# Reading an Antibody Interface Edit by Edit: VH and VL against a Bacterial DUF465 Protein

The target is a DUF465 domain-containing protein from Bacteria, and the binder is an antibody Fv, a VH paired with a VL. Residues are numbered sequentially along each chain shown.

Target: MLHEYRDVIAKLKVEDKYFEKMFEKHNALDEEIAQLEKNMADQFEIEKMKKEKLKLKDQVYSHIMTYKKENNL

Starting design (VH, then VL): VH: EVKLEESGGGLVQPGGSMKLSCATSGFDFKDYLMDWVRQSPEKGLEWVAEIAPATLNRATYYAESVKGRFTISRDDSKRRVYLQMNTLRAEDTGIYYCTGQDFLDYRFDYWGQGTLVTVSA VL: DVVMTQTPLSLPVSLGNQASISCRSSQSLVDSDGGTYLHWYLQKPGQSPKLLIYKVSKRASGVPDRFSGSGSGTDFTLKISRVEAEDLGVYFCSQDSHEPVTFGSGTKLEIK

The two are predicted to dock like this:
Amino acid sequence: MLHEYRDVIAKLKVEDKYFEKMFEKHNALDEEIAQLEKNMADQFEIEKMKKEKLKLKDQVYSHIMTYKKENNL
Amino acid sequence: EVKLEESGGGLVQPGGSMKLSCATSGFDFKDYLMDWVRQSPEKGLEWVAEIAPATLNRATYYAESVKGRFTISRDDSKRRVYLQMNTLRAEDTGIYYCTGQDFLDYRFDYWGQGTLVTVSA
Amino acid sequence: DVVMTQTPLSLPVSLGNQASISCRSSQSLVDSDGGTYLHWYLQKPGQSPKLLIYKVSKRASGVPDRFSGSGSGTDFTLKISRVEAEDLGVYFCSQDSHEPVTFGSGTKLEIK
């Protein structure tokens, strides 16, 4: 159920400033990658940014799952 | 290169059964939510079912119109998604797309080419 | 379920002209995380849908900047500043802010 994770994200963004920064950084990279691919930018730089986005995604995902476990969600 | 390829569609009588398969490659399948979306001239695009990745306990979700009749499943080692369709009805007729979405990106990133399911007497 | 109403259903346009497609939802699409999960897809003849615009205004990978999305709440617009032949097809809006995901009925963009 996709929306239950949005509720957890909403709570974490208010309660955990570090989580908010990670989440926003992930979204900023997502936008920048899309812009670079539109402009036919260097493929090596695009792949580097995609790897960084994946690392942030893993960190955000782990934080969400820890929150759910600790709160019996 | 991302690829999603649906198979298993065809002609079936009302009340019959059919199993769709979706072979995938070129993306982080094990971390994606995988969905089935169908398209018909009468109803347009309709979401059908979703299965979460293993890290979300492979939770499954179904549209009310198919609940109890359809079962979505996944095999992460083979990078495949399945849709078992039982007790088929005429209104289930349509093109069935396998789709993938990254949970944090909140959109359907990838679509297959679709497989046609025709439920007709 | 959230109803997504698209207008027009058919949009004949001359190449090089601007096209504008409207999508209206029966409920606000602002979700609990502050996001607005309104997306646009293009289905070219004989193809499956492909993501064009996500979260109102963000262009998907490889989408040219002649495509722009705008709107808020319940009213959304897709604009194509200079229509090219490759832009022809059916445009769908969708919402992923409320369960279940629902789609508009489509707007067919065709040559006048």

Every structure and every outcome here is computed: a model predicts the interfaces and judges them, and nothing is measured in the laboratory.

The site lies almost entirely on helices, with target Met1 in a loop. It mixes two characters. One is greasy and aromatic: target Leu2, Tyr5, Ile9, Phe23, Val60, Tyr61, Ile64 and Met65. The other is charged: Arg6, Lys53 and Lys57 are basic, while Glu4, Asp7, Asp30, Glu31 and Asp58 are acidic.

In the starting design, VH Leu56 and VH Phe103 cover greasy surface, VH Asp102 pairs with target Lys57, and VL Asp31 and VL Asp96 both pair with target Arg6. Each mutant below is compared with the template, meaning the best design so far. Before reading each outcome, try to predict it.

## VH T55A

VH Thr55 sits in CDR-H2, where it makes only slight contact with target Tyr61 and Met65. The edit swaps its small polar side chain for a smaller, nonpolar one.

Introduce T55A and what you get is a predicted improvement in binding, so the mutant becomes the template. Ala55 now rests against target Tyr61, and VH Tyr61 gains a hydrogen bond to target Glu4. On the VL side, the hydrogen bonds from Ser32 to target Asp7 and from Ser61 to target Glu37 disappear. A likely reason for the gain is that a nonpolar methyl suits the aromatic surface of Tyr61 better than a hydroxyl-bearing side chain does.

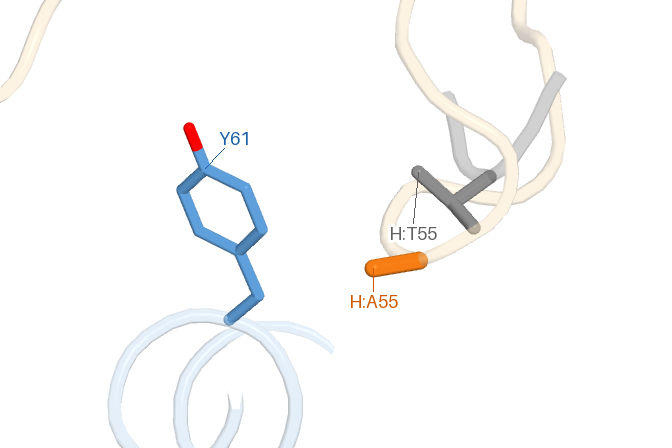
Close-up of VH T55A with target Tyr61; the old side chain is gray, the new one orange and the target blue. The close-ups each come from a single predicted structure, whose polar contacts are dashed; the discussion ignores those that don't recur across predictions.

## VH L104E

VH Leu104 is in CDR-H3, nestled against target Phe23, His26 and Tyr61. The edit replaces a greasy side chain with an acidic one.

Note on L104E: predicted binding stays put, and the template is kept. Glu104 leaves the aromatic cluster for target Asn27 and Asp30, where it faces a like charge on Asp30. Meanwhile VH Glu50 gains a hydrogen bond to target His3, and VH Gln101 and VL Asp96 each gain one to the backbone of target Met1. These new polar contacts may offset the poorly matched charge.

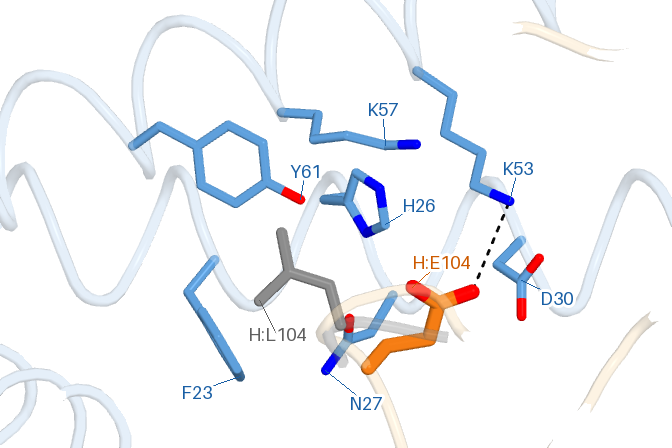
Close-up of VH L104E with target Phe23, His26, Asn27, Asp30, Lys53, Lys57 and Tyr61.

## VL D33W

VL Asp33, in CDR-L1, lies against target Arg6 and Ala10. The edit trades a compact acid for the largest aromatic side chain.

The binder with D33W should bind the target less avidly than the template, according to the model, so the edit is dropped. The mutant's interface is not predicted with confidence, which leaves no reliable new contacts to read. One plausible factor is the loss of a negative charge beside the positive charge of Arg6; the sheer bulk of tryptophan may be another.

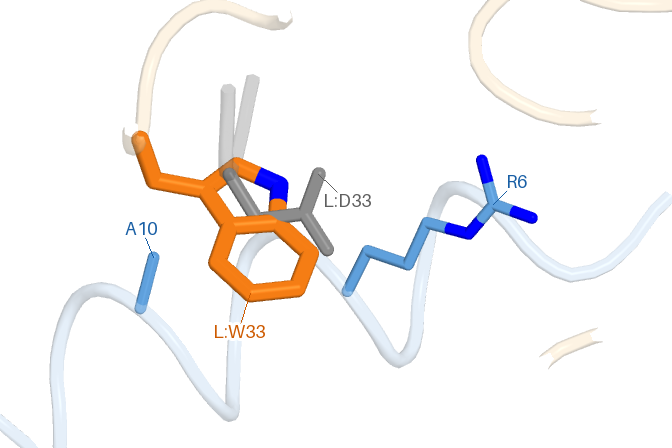
Close-up of VL D33W with target Arg6 and Ala10.

## VL D96A

VL Asp96 is in CDR-L3 and holds target Arg6 in two ways: its backbone forms a hydrogen bond, and its acidic side chain forms a salt bridge. Alanine can keep only the first.

D96A leaves the predicted hold of the binder on the target, versus the template, as it was. The template stands. The backbone hydrogen bond to Arg6 survives and the salt bridge goes. VH Glu50 gains a hydrogen bond to the backbone of target Leu2, while VL Glu99 loses its packing against target Met1. The retained backbone bond, together with the new one from Glu50, may cushion the lost charge pair.

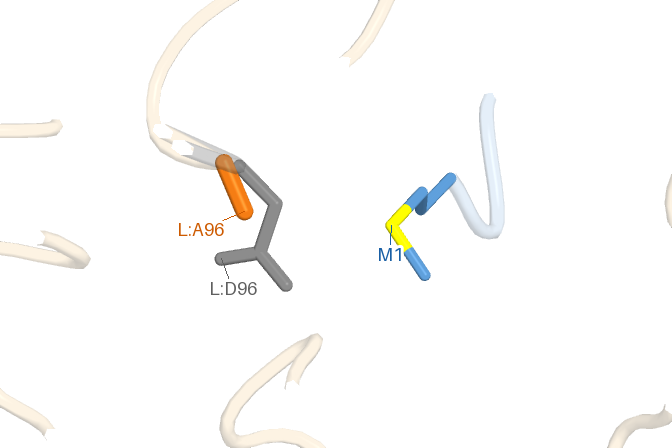
Close-up of VL D96A with target Met1, the old binder laid onto the new pose.

## VH L56F

VH Leu56, in CDR-H2, sits on a greasy patch formed by target Tyr5, Tyr61 and Met65. The edit keeps the side chain nonpolar but makes it larger, flat and aromatic.

The complex between the target and the L56F variant is predicted to bind less tightly than the template, which therefore stays. Yet Phe56 touches the same three target residues, and hydrogen bonds appear elsewhere: VH Tyr61 to the backbone of Met1, VL Ser32 to Asp7 and VL Tyr54 to Asp30. The listed contacts do not explain the decline. Perhaps the bulkier ring simply fits this patch less well than leucine.

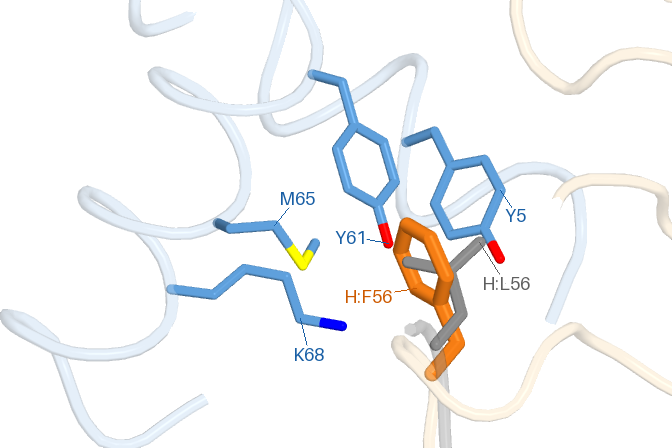
Close-up of VH L56F with target Tyr5, Tyr61, Met65 and Lys68, the old binder laid onto the new pose.

## VH D28V, VH L56W, VH R107N and VL Y37W

Four edits arrive together. In the template, VH Asp28 in CDR-H1 rests on target Leu54, VH Leu56 covers Tyr5, Tyr61 and Met65, VH Arg107 in CDR-H3 forms a salt bridge with Asp30, and VL Tyr37 in CDR-L1 lies against Arg6.

Introduce the four together and what you get is a predicted decline in binding; none is carried forward. The model does not settle on a dependable interface, so the new side chains cannot be assigned contacts. The set removes the Arg107 charge and puts a still larger aromatic at position 56, either of which could contribute, but the blame cannot be divided among the four.

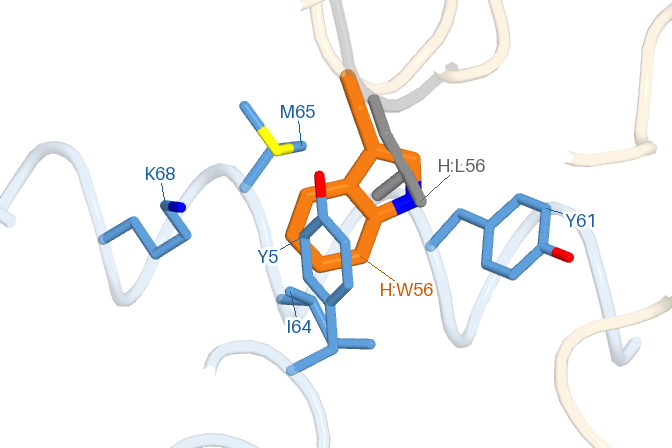
Close-up of VH L56W with target Tyr5, Tyr61, Ile64, Met65 and Lys68, the variant laid onto the earlier design's pose.

## VH R107A

This mutant tests VH Arg107 alone. Its side chain forms a salt bridge with target Asp30, and alanine removes that charge completely.

Note on R107A: predicted binding stays put, and the template does not change. Ala107 has no lasting contact with the target. Elsewhere, VH Tyr61 gains a hydrogen bond to the backbone of Met1, and VL Ser32 gains one to Asp7. The salt bridge therefore seems to contribute little on balance, perhaps because these hydrogen bonds compensate. A visible contact is not always a valuable one.

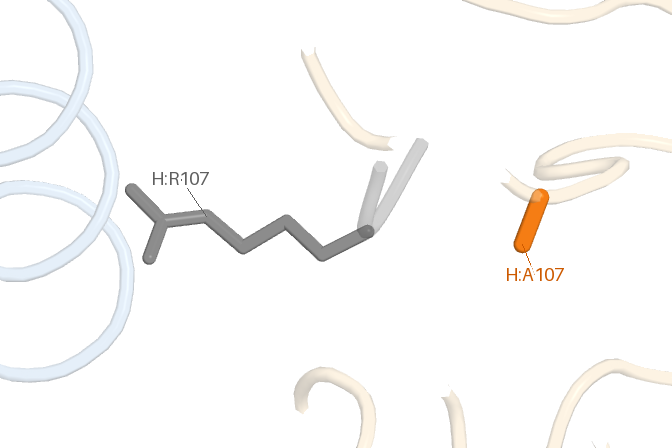
Close-up of VH R107A, the old binder laid onto the new pose, with no target residue close enough to be drawn.

## VH A55G

The template's VH Ala55 packs on target Tyr61. Glycine strips away the last of the side chain.

The binder with A55G should bind the target as avidly as the template, by the model's estimate, and Ala55 is retained. Gly55 only grazes target Tyr61 and Met65, while VL Ser32 picks up a hydrogen bond to Asp7. The alanine methyl probably adds only a modest contact, small enough for its loss to go unnoticed here.

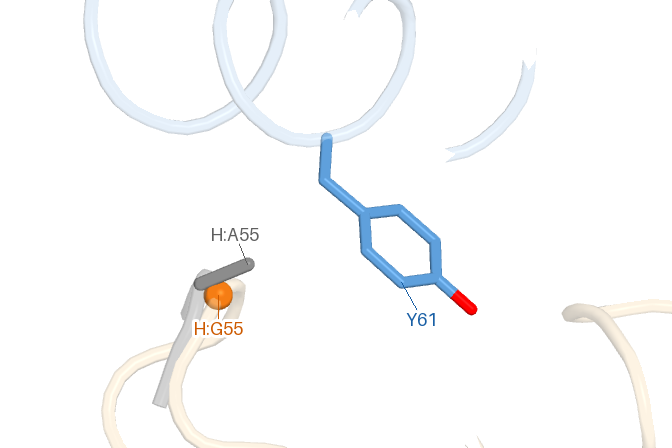
Close-up of VH A55G with target Tyr61.

## VH D31R, VH L56Y, VL D33K and VL D96Y

Another set of four. VH Asp31, in CDR-H1, packs on target Lys57, forms a backbone hydrogen bond to Tyr61 and sits near the like charge of Asp58. VH Leu56 covers its greasy patch. VL Asp33 and VL Asp96 both attend to Arg6, the latter through a salt bridge.

The combination leaves the predicted hold of the binder on the target, versus the template, much looser. It is rejected, and again the interface is not modelled with confidence. Charge offers a reasonable inference: VL D33K places a positive side chain where Arg6 is already positive, and D96Y removes an acid that pairs with it. How much each edit costs remains unknown.

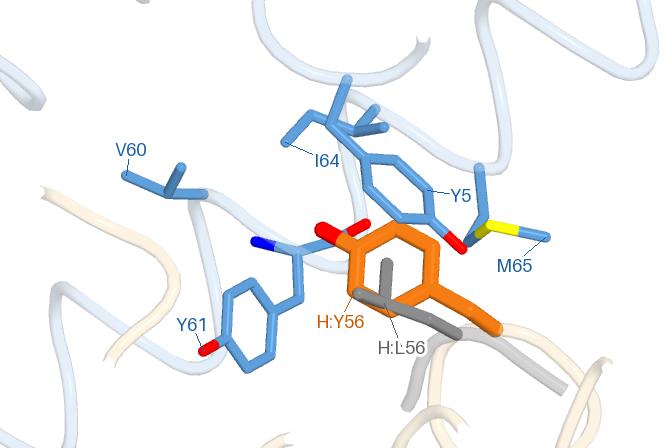
Close-up of VH L56Y with target Tyr5, Val60, Tyr61, Ile64 and Met65, the variant laid onto the earlier design's pose.

## VH A52M, VH L104H, VL S32H and VL E99M

In the template, VH Ala52 in CDR-H2 lightly touches target Tyr5, VH Leu104 packs on Phe23, His26 and Tyr61, VL Ser32 in CDR-L1 brushes Asp7 and Ala10, and VL Glu99 in CDR-L3 rests on Met1.

The complex between the target and this four-edit variant is predicted to bind as tightly as the template, which is kept. The binder settles into a shifted pose, none of the four new side chains holds a lasting contact, and the VH Arg107 salt bridge to Asp30 is lost. The contacts do not show what makes up for these losses, so the result says little about any single edit.

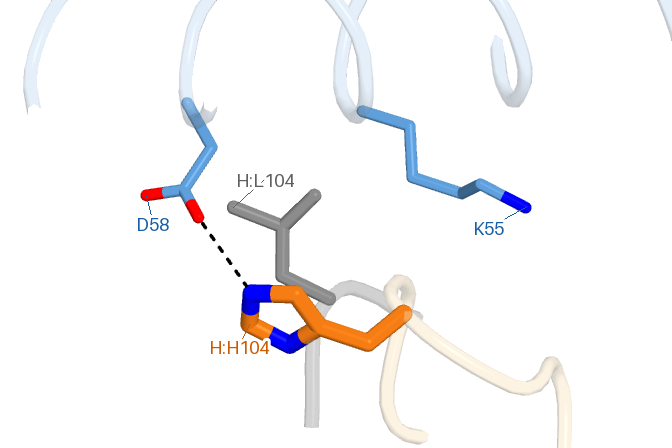
Close-up of VH L104H with target Lys55 and Asp58, the old binder laid onto the new pose.

## VH L104F

Back to VH Leu104 on its own, beside target Phe23, His26 and Tyr61. This time the side chain stays greasy and becomes aromatic.

Introduce L104F and what you get is a predicted improvement in binding, and Phe104 joins the template. The ring contacts Phe23, His26, Asn27, Lys57 and Val60, a broader set than leucine reached. VL Lys58 also packs on Glu31, and VL Ser61 gains a hydrogen bond to Glu37. A larger nonpolar surface against a partly aromatic pocket is the likely source of the gain.

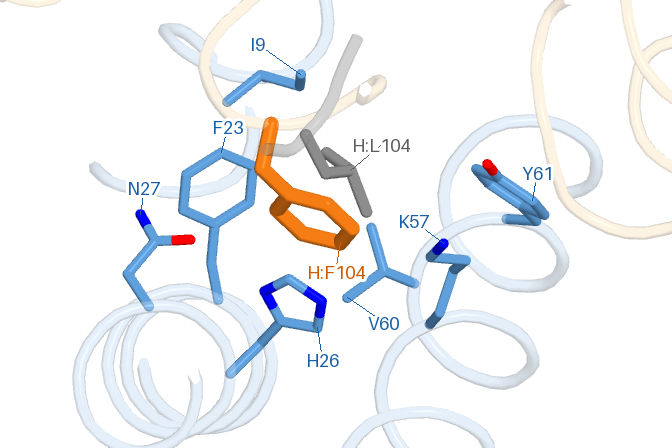
Close-up of VH L104F with target Ile9, Phe23, His26, Asn27, Lys57, Val60 and Tyr61.

## VH D105R, VH Y106G, VH R107A and VL G35E

Three neighbours in CDR-H3 change along with one residue in CDR-L1. VH Asp105 sits near the like charge of target Asp30. VH Tyr106 packs on Leu2 and Arg6 and hydrogen-bonds to Arg6. VH Arg107 pairs with Asp30, and VL Gly35 has no lasting contact.

Note on this combination: predicted binding goes up, and by a large margin, so all four edits enter the template. Arg105 now forms a salt bridge with Asp30, though it lies near the like charge of Lys53. Gly106 barely reaches Leu2 and Arg6, and neither Ala107 nor Glu35 has a lasting contact. VH Lys30 gains a salt bridge to Asp58, and VH Asn57 packs on Met65. Turning a repulsion at Asp30 into an attraction is an appealing explanation, but no mutant isolates D105R.

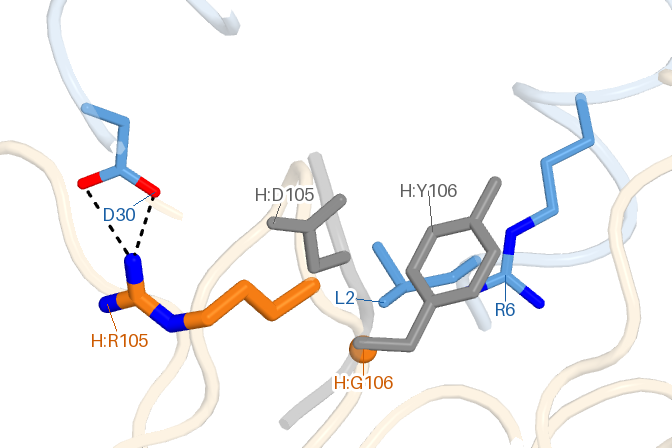
Close-up of VH Y106G and VH D105R with target Leu2, Arg6 and Asp30.

## VH F104L

This edit restores leucine at VH 104, now within the remodelled CDR-H3. The template's Phe104 packs on target Phe23, His26, Lys57 and Val60.

The binder with F104L should bind the target far less avidly than the template, the model suggests, so phenylalanine stays. Leu104 keeps Phe23 and His26 but loses Lys57 and Val60. Further away, the VH Lys30 salt bridge to Asp58 and the packing of VH Asn57 on Met65 also vanish, despite a new hydrogen bond from VL Tyr54 to Asp30. The smaller side chain probably covers too little of the pocket.

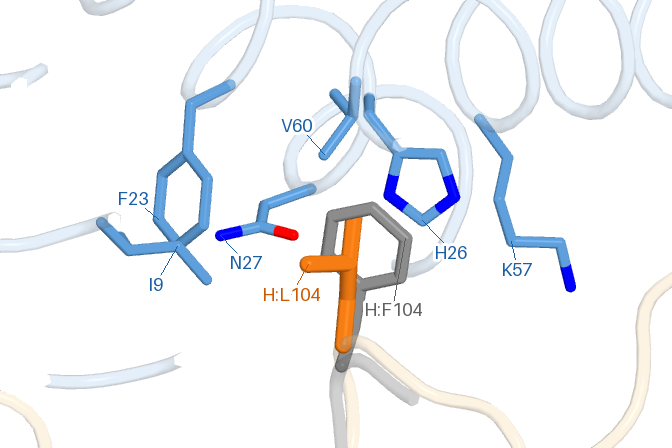
Close-up of VH F104L with target Ile9, Phe23, His26, Asn27, Lys57 and Val60.

## VH N57D

VH Asn57, in CDR-H2, packs on target Met65. Aspartate is nearly the same size but carries a negative charge.

N57D leaves the predicted hold of the binder on the target, versus the template, as it was, and Asn57 is kept. Asp57 still packs on Met65. The new charge finds no partner among the listed contacts, which may be why it brings no benefit.

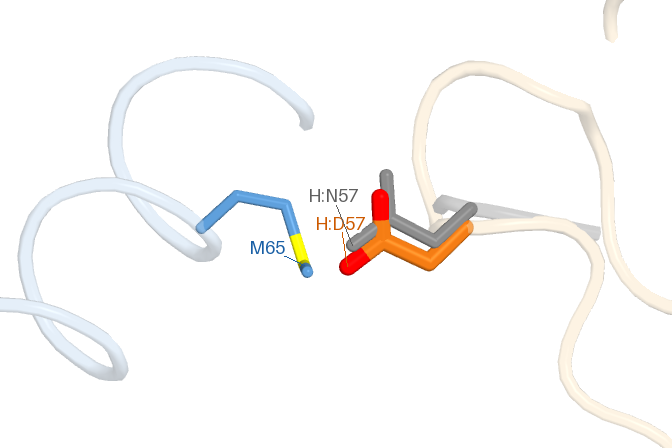
Close-up of VH N57D with target Met65.

## VH D31W, VH R105K, VL Y37W and VL S97T

VH Asp31 touches target Lys57 and Tyr61 and sits near Asp58. VH Arg105 pairs with Asp30, VL Tyr37 lies on Arg6, and VL Ser97 in CDR-L3 makes a backbone hydrogen bond to His3.

The complex between the target and this variant is predicted to bind less tightly than the template, so none of the edits is kept. Trp31 actually gains contacts, packing on Leu54, Lys57 and Asp58 and hydrogen-bonding to Asp58. Lys105 preserves the salt bridge to Asp30, and Trp37 still covers Arg6. However, Thr97 loses its backbone hydrogen bond, VH Lys30 loses its salt bridge to Asp58, and VL Asp31 loses its contacts with His3 and Arg6. Those losses may outweigh the gains, though no one edit can be held responsible.

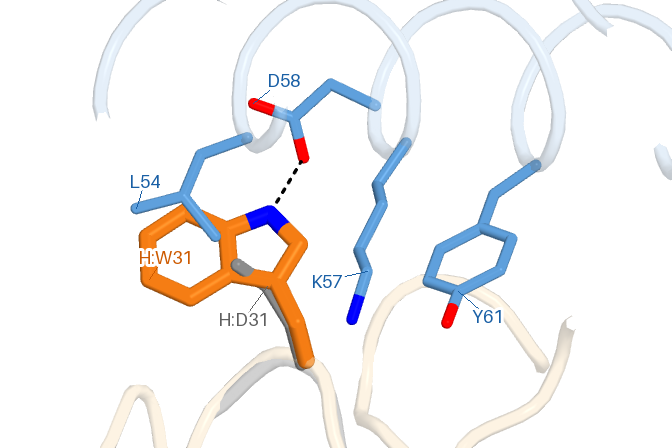
Close-up of VH D31W with target Leu54, Lys57, Asp58 and Tyr61.

## VL V101I

VL Val101, in CDR-L3, packs on target Met1. Isoleucine is also aliphatic, only slightly larger.

Introduce V101I and what you get is no predicted shift in binding, so valine remains. Ile101 packs on Met1 just as Val101 does, and the similarity of the two side chains probably accounts for the result.

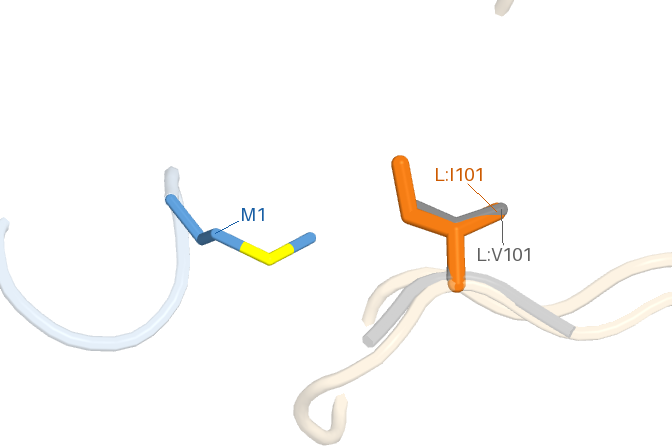
Close-up of VL V101I with target Met1.

## The final design

The best design overall is the template that emerges from the D105R, Y106G, R107A and G35E combination. Relative to the start, it carries VH T55A, L104F, D105R, Y106G and R107A, plus VL G35E. It is predicted to bind far better than the starting design, through a confidently modelled interface.

Final design (VH, then VL): VH: EVKLEESGGGLVQPGGSMKLSCATSGFDFKDYLMDWVRQSPEKGLEWVAEIAPAALNRATYYAESVKGRFTISRDDSKRRVYLQMNTLRAEDTGIYYCTGQDFFRGAFDYWGQGTLVTVSA VL: DVVMTQTPLSLPVSLGNQASISCRSSQSLVDSDGETYLHWYLQKPGQSPKLLIYKVSKRASGVPDRFSGSGSGTDFTLKISRVEAEDLGVYFCSQDSHEPVTFGSGTKLEIK

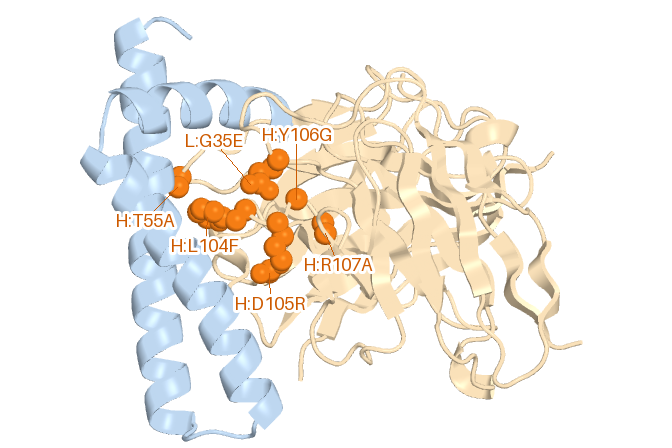
The whole final complex, with the target pale blue, the binder pale orange and the side chains that differ from the start shown as orange spheres.

## What this target wants from a binder

The predictions favor a greasy VH core. Position 104 is the clearest lesson: phenylalanine beats leucine in two different templates, filling the pocket around target Phe23, His26 and Val60. Glutamate merely matches leucine there. At VH 56, leucine suits the patch of Tyr5, Tyr61 and Met65. Phenylalanine alone does worse, and tryptophan and tyrosine appear only in losing combinations. VH 55 prefers something small, with alanine ahead of threonine and glycine level with alanine.

Around this core, charge should complement the target. Acidic VL side chains suit Arg6: replacing Asp33 with tryptophan hurts, although losing the Asp96 side chain alone is tolerated. Near Asp30, a basic residue at VH 105 looks promising, but that idea rests on a combined mutant. Arg107, by contrast, is dispensable.

Avoid oversized aromatics at VH 56 and VL 33, and be wary of positive charge facing Arg6. Expect little from conservative changes at VH 57 or VL 101. Above all, judge a contact by what happens when it is altered, not by its mere presence.